A tyrosine lies near the middle of this site, on a helix-turn-helix domain from a bacterial AraC-type transcriptional regulator. Around it, several helices present a mixture of nonpolar side chains, amides and arginines to a 92-residue minibinder. The structures here are models and the changes in binding are estimates drawn from them, with none tested by experiment.

Target sequence: MLRGNNGRRLYEIAAGDSQTQRVTRAVNWLNVHYAEPLRIDELARVANLGNSTLHHRFKALTAMSPLQYQKQLRLQEARRLMINEGLDVSSACYRVGYESPSQFSREYSRQFGCPPSADVNRVRQII

Starting binder sequence: MKREEVIAILEEFGVRVKNIKDEKEAERIKKEYKKRLEEILGKDISEKERDYKFWFIDLVSKVALKESGVSEEMEELFELQKGRLIDFLFPQ

Predicted structure:
Amino acid sequence: MLRGNNGRRLYEIAAGDSQTQRVTRAVNWLNVHYAEPLRIDELARVANLGNSTLHHRFKALTAMSPLQYQKQLRLQEARRLMINEGLDVSSACYRVGYESPSQFSREYSRQFGCPPSADVNRVRQII
Amino acid sequence: MKREEVIAILEEFGVRVKNIKDEKEAERIKKEYKKRLEEILGKDISEKERDYKFWFIDLVSKVALKESGVSEEMEELFELQKGRLIDFLFPQ
């Protein structure tokens, strides 16, 4: 069965699912499993790709390595948990898969421009 | 308010990217929606928030161009990333 109505896609479909579709499956898997330790061979299996192919295509698609992408997801979810659901900083840190609160705080500050506790206090005081 | 306006723009963008036919059209659409989001959000957001919305536009456009815009994987990616972007831009 051919995917889409775009003629450019027909020659890609002749070999099964497209490489982009497979990589996107890996991205979607990480969107759900970001809190688990990242295992490249498992991610490659999810995408039905070799490890090297997954890494290169994941980065080509997302502009990030799988590890960089996972860190972004963890930090964004931690912020949501603290701000929208009221978790304290320590609980959010561990919920998203960090084992070191100091590492969490450093990476959070790099991502958002301020420490986690300061970010939460600033937002909670607005309303 | 700005949250609902951004949601509406992102949903419109999602519809438009599903019909992208070539890279030239993709570049035009990316430029258009980056500009529209910038006009609504202005300078009130951080550089990190600005970078994330541009990254979202780039990512979704790239997937849509390569997949002809209709796969289940593309739909799932769009909805998840739209939700995360909105939560990032408009924390409660």

That tyrosine is the target's Y69, which the starting binder meets with W55 and Q81. The binder's helix 4 runs past target T20, Q21, L61 and T62, while helix 5 stretches from target T24 toward R80 and F112. Each step makes one or more substitutions in the parent sequence, meaning the best design so far.

The first step combines L59I and E67Q in helix 4. Binder L59 rests against target L61 and T62, and E67 touches T20 and Q21, with a hydrogen bond to the Q21 backbone. Computed binding goes down, and the starting design remains the parent sequence. I59 retains only T62, and Q67 only T20. Earlier branching of the side chain at 59 and loss of the charge at 67 are both plausible causes, which this pair cannot separate.

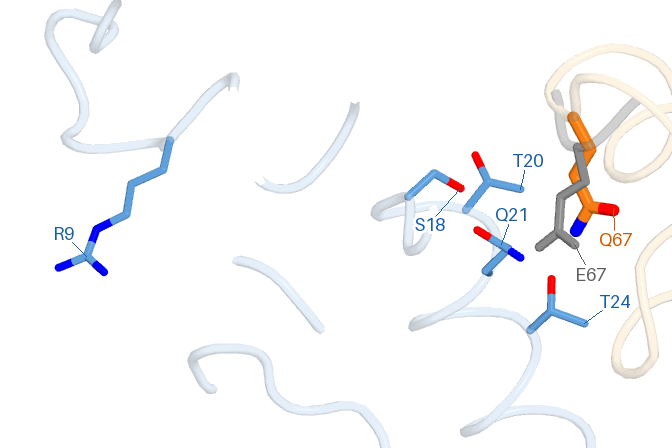
E67Q near target T20, Q21 and T24, with the old side chain in gray, the new one in orange and target residues in blue. In every panel, a dashed line is a polar contact in that particular model; the text goes by what most predictions agree on, which may be fewer bonds.

Next come E76Q, Q81L and F88K, all in helix 5. Binder E76 touches target N28, Q81 hydrogen-bonds to N31 and Y69, and F88 lies against target Q76 and F112. The variant is far inferior by the score and is dropped. It has no reliable placement on the target. Leucine cannot make the glutamine's hydrogen bonds, and lysine puts a positive charge near target R79 and R80, so either might contribute.

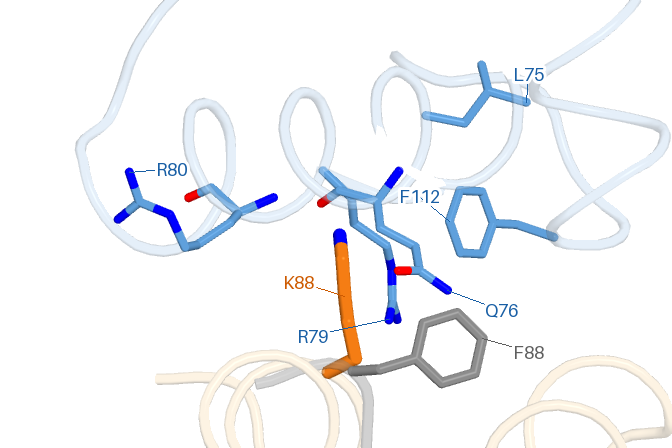
F88K with target Q76, R79, R80 and F112, the variant overlaid on the earlier design's pose.

F54P changes a binder loop residue that has no consistent contact with the target. Computed binding falls sharply, and the parent sequence stays. The model no longer settles on a binding position. Lost contacts cannot explain this, though proline restricts the backbone and may, in this sequence, disturb the loop carrying Y52 and W55.

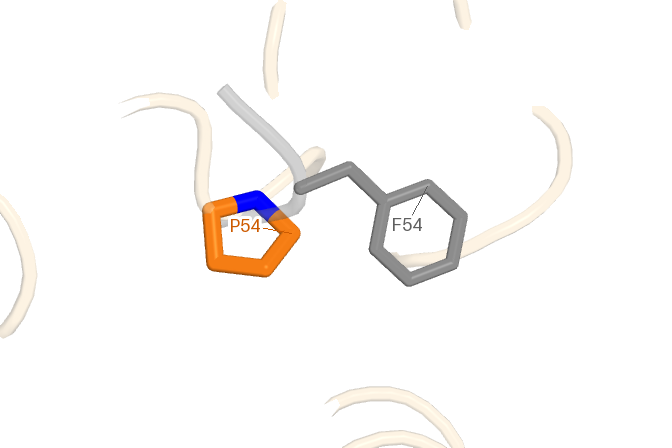
F54P overlaid on the earlier design's pose, with no target residue close enough to draw.

In the same loop, Y52G removes a ring that leans on target Q76 and hydrogen-bonds to it. By the score this design is inferior, so the tyrosine stays. G52 only grazes Q72, and binder W55 loses its hydrogen bond to the T62 backbone. The tyrosine probably both supplies contact and steadies the loop.

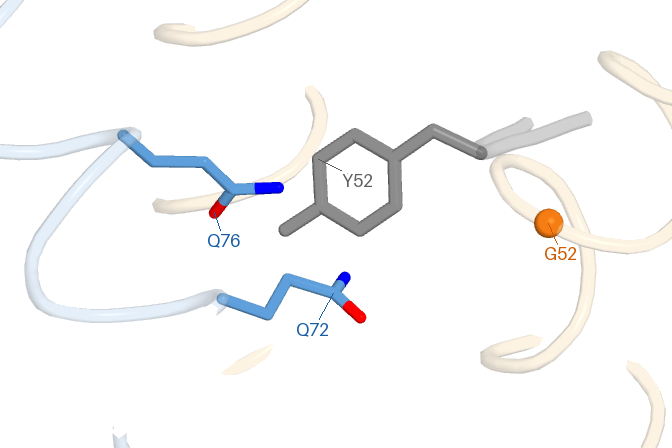
Y52G beside target Q72 and Q76.

The following step pairs L77F with L80F. Binder L77 touches target T24 and makes a backbone hydrogen bond to N28, while L80 rests on N31. Computed binding goes up, and both substitutions enter the parent sequence. F77 now reaches V27 as well as T24, and F80 adds target L73 to N31. Binder R84 gains hydrogen bonds to Y69 and Q72, although binder E73 loses its bond to Q21 and Q81 its bond to N31. The larger rings seem to cover nonpolar surface that the leucines could not reach, but their separate shares are unknown.

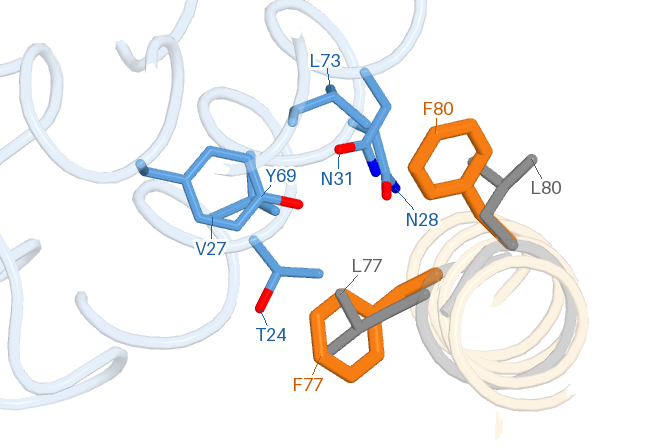
L77F and L80F among target T24, V27, N28, N31, Y69 and L73.

E76G takes away the binder side chain that lies against target N28. The result is far inferior by the score and is discarded. No dependable complex is predicted. That is a heavy cost for a modest contact, and it suggests that glycine's flexibility weakens helix 5 right beside F77.

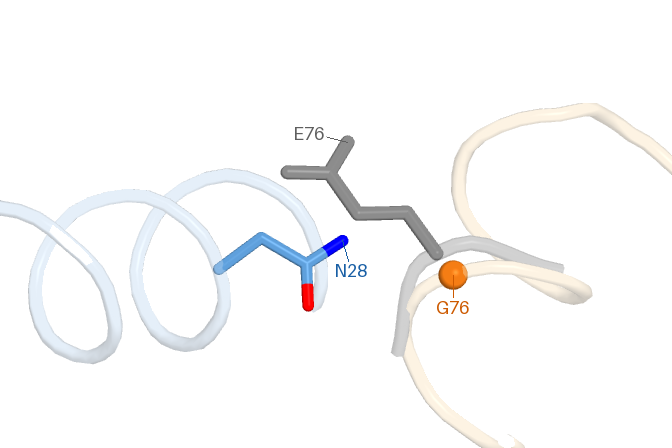
E76G next to target N28.

With M74F, the substitution falls on a helix 5 residue that makes no lasting contact with the target. This design is superior by the score and becomes the parent sequence. F74 also stays off the interface, but binder E67 gains a hydrogen bond to target T24. The effect appears indirect, perhaps through packing within the binder that adjusts the position of helix 4.

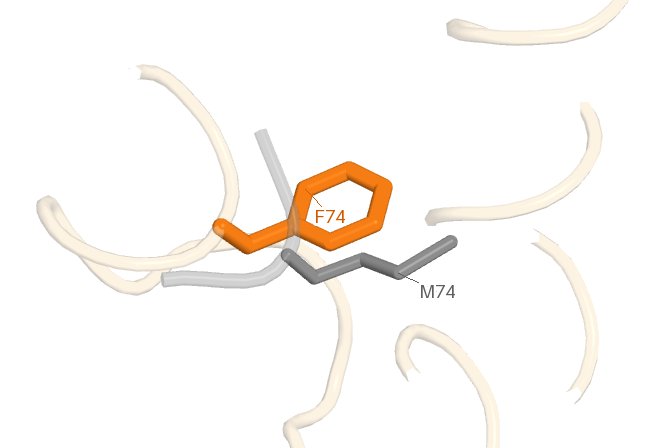
M74F, with no target residue near enough to be shown.

F54P then returns, accompanied by L59F and S68G. Binder F54 has no stable target contact, L59 lies on L61 and T62, and S68 touches R9. Computed binding rises, and all three are carried forward. The binder shifts on the target, so that P54 sits against T62, M64 and Y69, and F59 against V27, T62 and Y69, while G68 just brushes Q21. Binder D51 gains a backbone hydrogen bond to Q111 and contact with F112, as W55 gives up M64 and its bond to T62.

Proline and phenylalanine seem to share the patch around target Y69 in this new arrangement. No single substitution can take the credit, but the earlier result with F54P alone shows that its effect depends on the surrounding sequence.

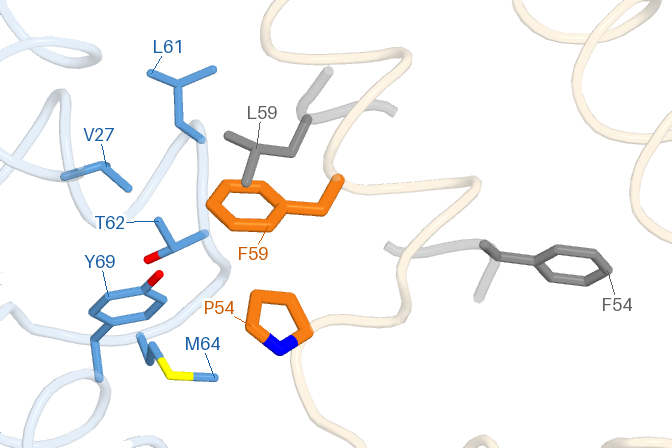
L59F and F54P with target V27, L61, T62, M64 and Y69.

R50K exchanges one positive residue for another in binder helix 3, where the arginine only skims target Q111. Computed binding is essentially unchanged, and the parent sequence keeps R50. Lysine makes the same marginal contact, as might be expected at the edge of an interface.

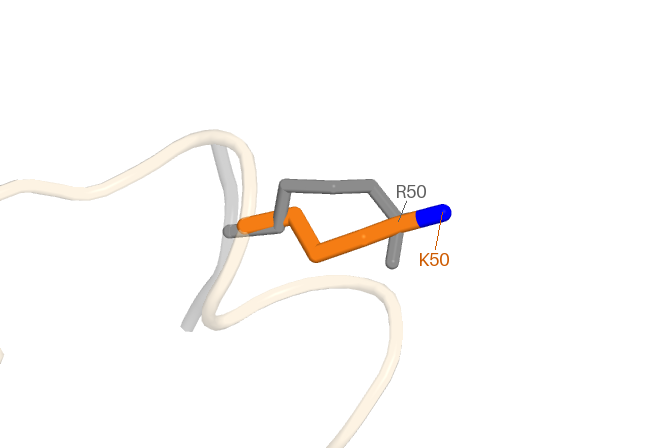
R50K, with no target residue within drawing range.

F59Y adds a hydroxyl to the binder ring that contacts target V27, T62 and Y69. Computed binding drops steeply, so F59 is retained. Y59 keeps T62 and Y69 but loses V27. Binder P54 also leaves Y69, and E67 loses backbone hydrogen bonds with Q21 and R22. The likely difficulty is fitting a polar group into a snug, largely nonpolar space, which then displaces neighboring contacts.

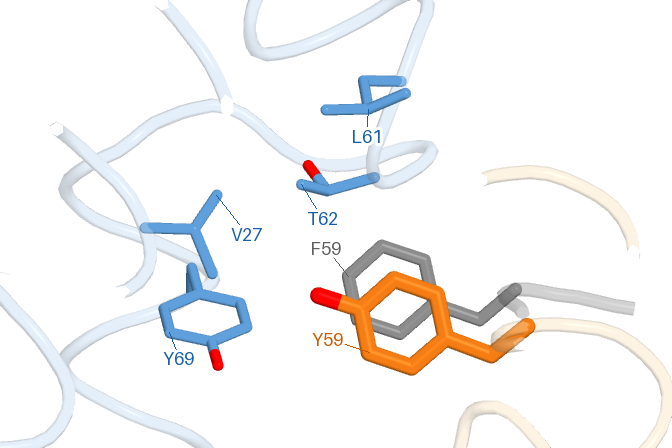
F59Y among target V27, L61, T62 and Y69.

Another step brings together E67S, E72H and R84Q. By now binder E67 hydrogen-bonds to the target backbone from Q21 through T24 and to the T24 side chain, and it touches Q21, V23 and L61. E72 has no regular contact, while R84 lies along target L73 and Q76 and hydrogen-bonds to the latter. The score places the variant far below the parent sequence, which stands. The binder moves, S67 and Q84 scarcely reach their former neighbors, and H72 finds no steady partner. The glutamate had been capping the start of a target helix, where exposed backbone NH groups suit a negative charge. Losing that cap is a likely cause, though the shorter residue at 84 may matter too.

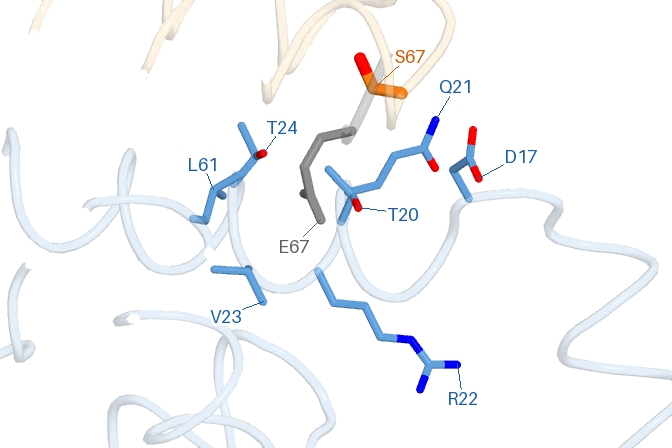
E67S beside target T20, Q21, R22, V23, T24 and L61.

E76K reverses the charge of the binder residue resting on target N28. The two designs are about level by the score, and E76 stays. K76 hardly meets N28, while binder E73 picks up contacts with T24, R25 and N28. A negative charge therefore seems unnecessary at this position.

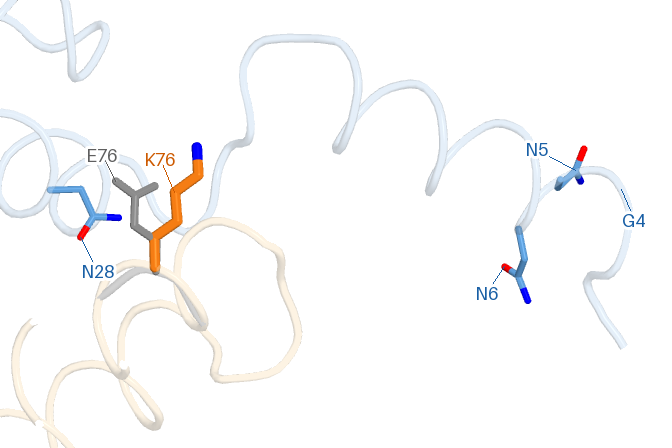
E76K near target N28 and the N-terminal residues G4, N5 and N6.

At the same position, E76D keeps the charge but shortens the side chain touching target N28. Computed binding goes down, and the substitution is not kept. D76 has little contact with N28, binder D51 loses Q111 and F112, and W55 regains M64 as P54 leaves it. Since lysine also makes little contact with N28 without a similar cost, helix stability is the better explanation: glutamate and lysine favor helices, aspartate less so, and glycine less still.

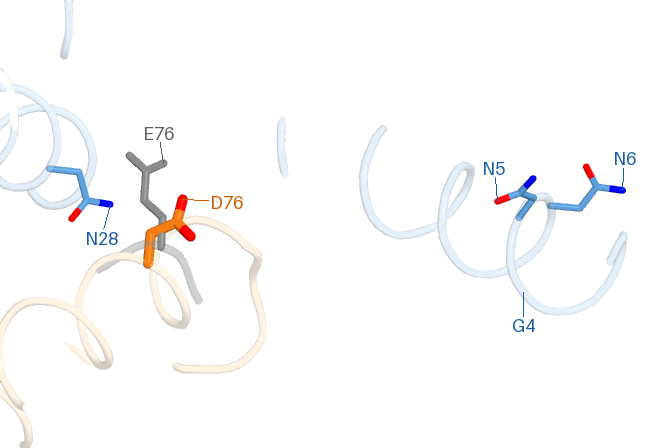
E76D with target G4, N5, N6 and N28.

Y52H and V63Y are tested together. Binder Y52 lies against target Q76, whereas V63 is only just in contact with T24 and L61. This pair proves far inferior by the score and is set aside. The binder repositions, with H52 on Q72 and Y63 on T20, Q21 and T24, while D51 loses Q111 and F112 and P54 loses M64. The bulky Y63 may push the binder out of register despite its new contacts, but the histidine could also be responsible.

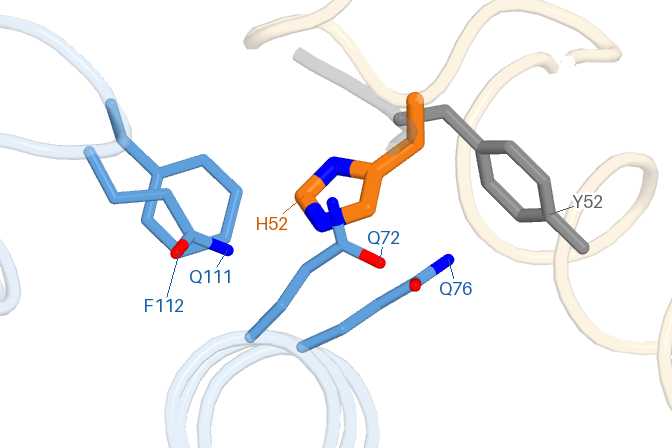
Y52H with target Q72, Q76, Q111 and F112.

A further step makes Y52F, F80Y and R84S. Binder Y52 touches target Q76, F80 covers N31 and L73, and R84 contacts L73 and Q76, hydrogen-bonding to Q76. Computed binding goes down by a wide margin, and the parent sequence is unchanged. The variant cannot be placed with confidence. Serine lacks the arginine's reach, and the added hydroxyl at 80 may fit poorly beside L73, but neither is isolated from the other or from Y52F.

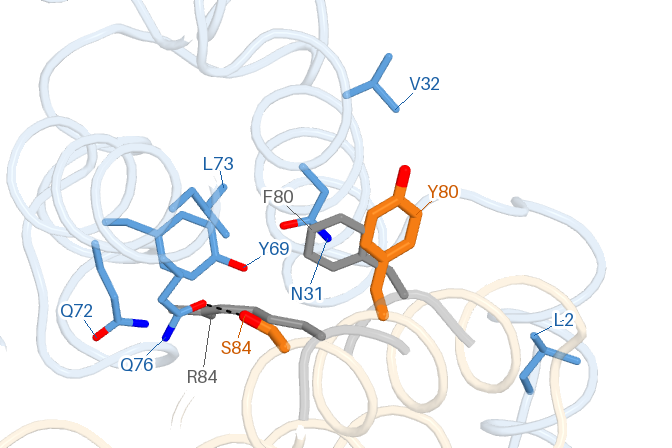
F80Y and R84S with target N31, V32, Y69, Q72, L73 and Q76.

E67A, made alone, removes the binder carboxylate that bonds to target Q21 through T24. The design is far inferior by the score, and E67 remains. A67 touches only T20, the binder shifts, and K66 loses L61 while S71 and E73 lose Q21. This isolates the glutamate's importance and supports the inference that the helix cap holds this end of the interface in place.

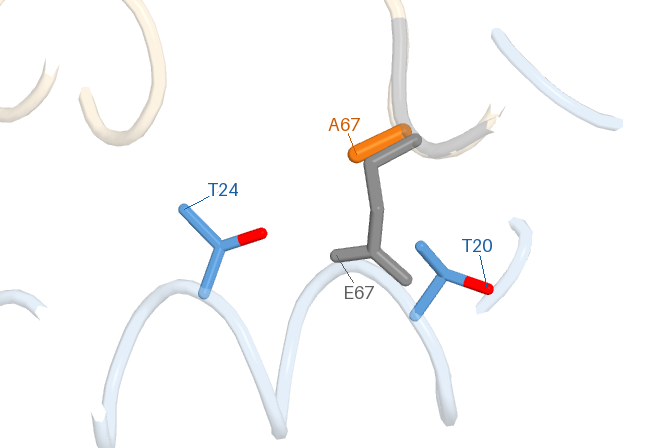
E67A near target T20 and T24, with the old binder overlaid on the new pose.

The best design overall carries F54P, L59F, S68G, M74F, L77F and L80F. It is far superior to the start by the score, and its interface is predicted with confidence.

Final binder sequence: MKREEVIAILEEFGVRVKNIKDEKEAERIKKEYKKRLEEILGKDISEKERDYKPWFIDFVSKVALKEGGVSEEFEEFFEFQKGRLIDFLFPQ

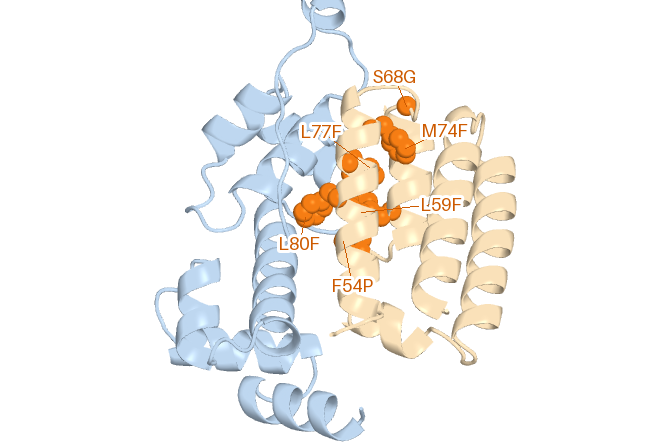
The whole final complex, with the target in pale blue, the binder in pale orange and side chains that differ from the start as orange spheres.

For this target, the predictions favor a glutamate at binder position 67 to cap the helix beginning near target R22, together with nonpolar rings across the middle of the site. These are F59 on target V27, T62 and Y69, F77 on T24 and V27, and F80 on N31 and L73. P54 joins them beside M64, but is favored only in the later sequence that includes F59 and G68. Around this center, the models support keeping Y52 against target Q76 and, less directly, R84 on Q76 and Q81 on Y69. Position 76 appears to need a helix-friendly side chain of either charge, position 50 accepts lysine or arginine, and phenylalanine is preferred to methionine at 74 without steadily touching the target. The substitutions to avoid are those that shorten or neutralize E67, add a hydroxyl to F59, put glycine at 52 or 76, or place aspartate at 76.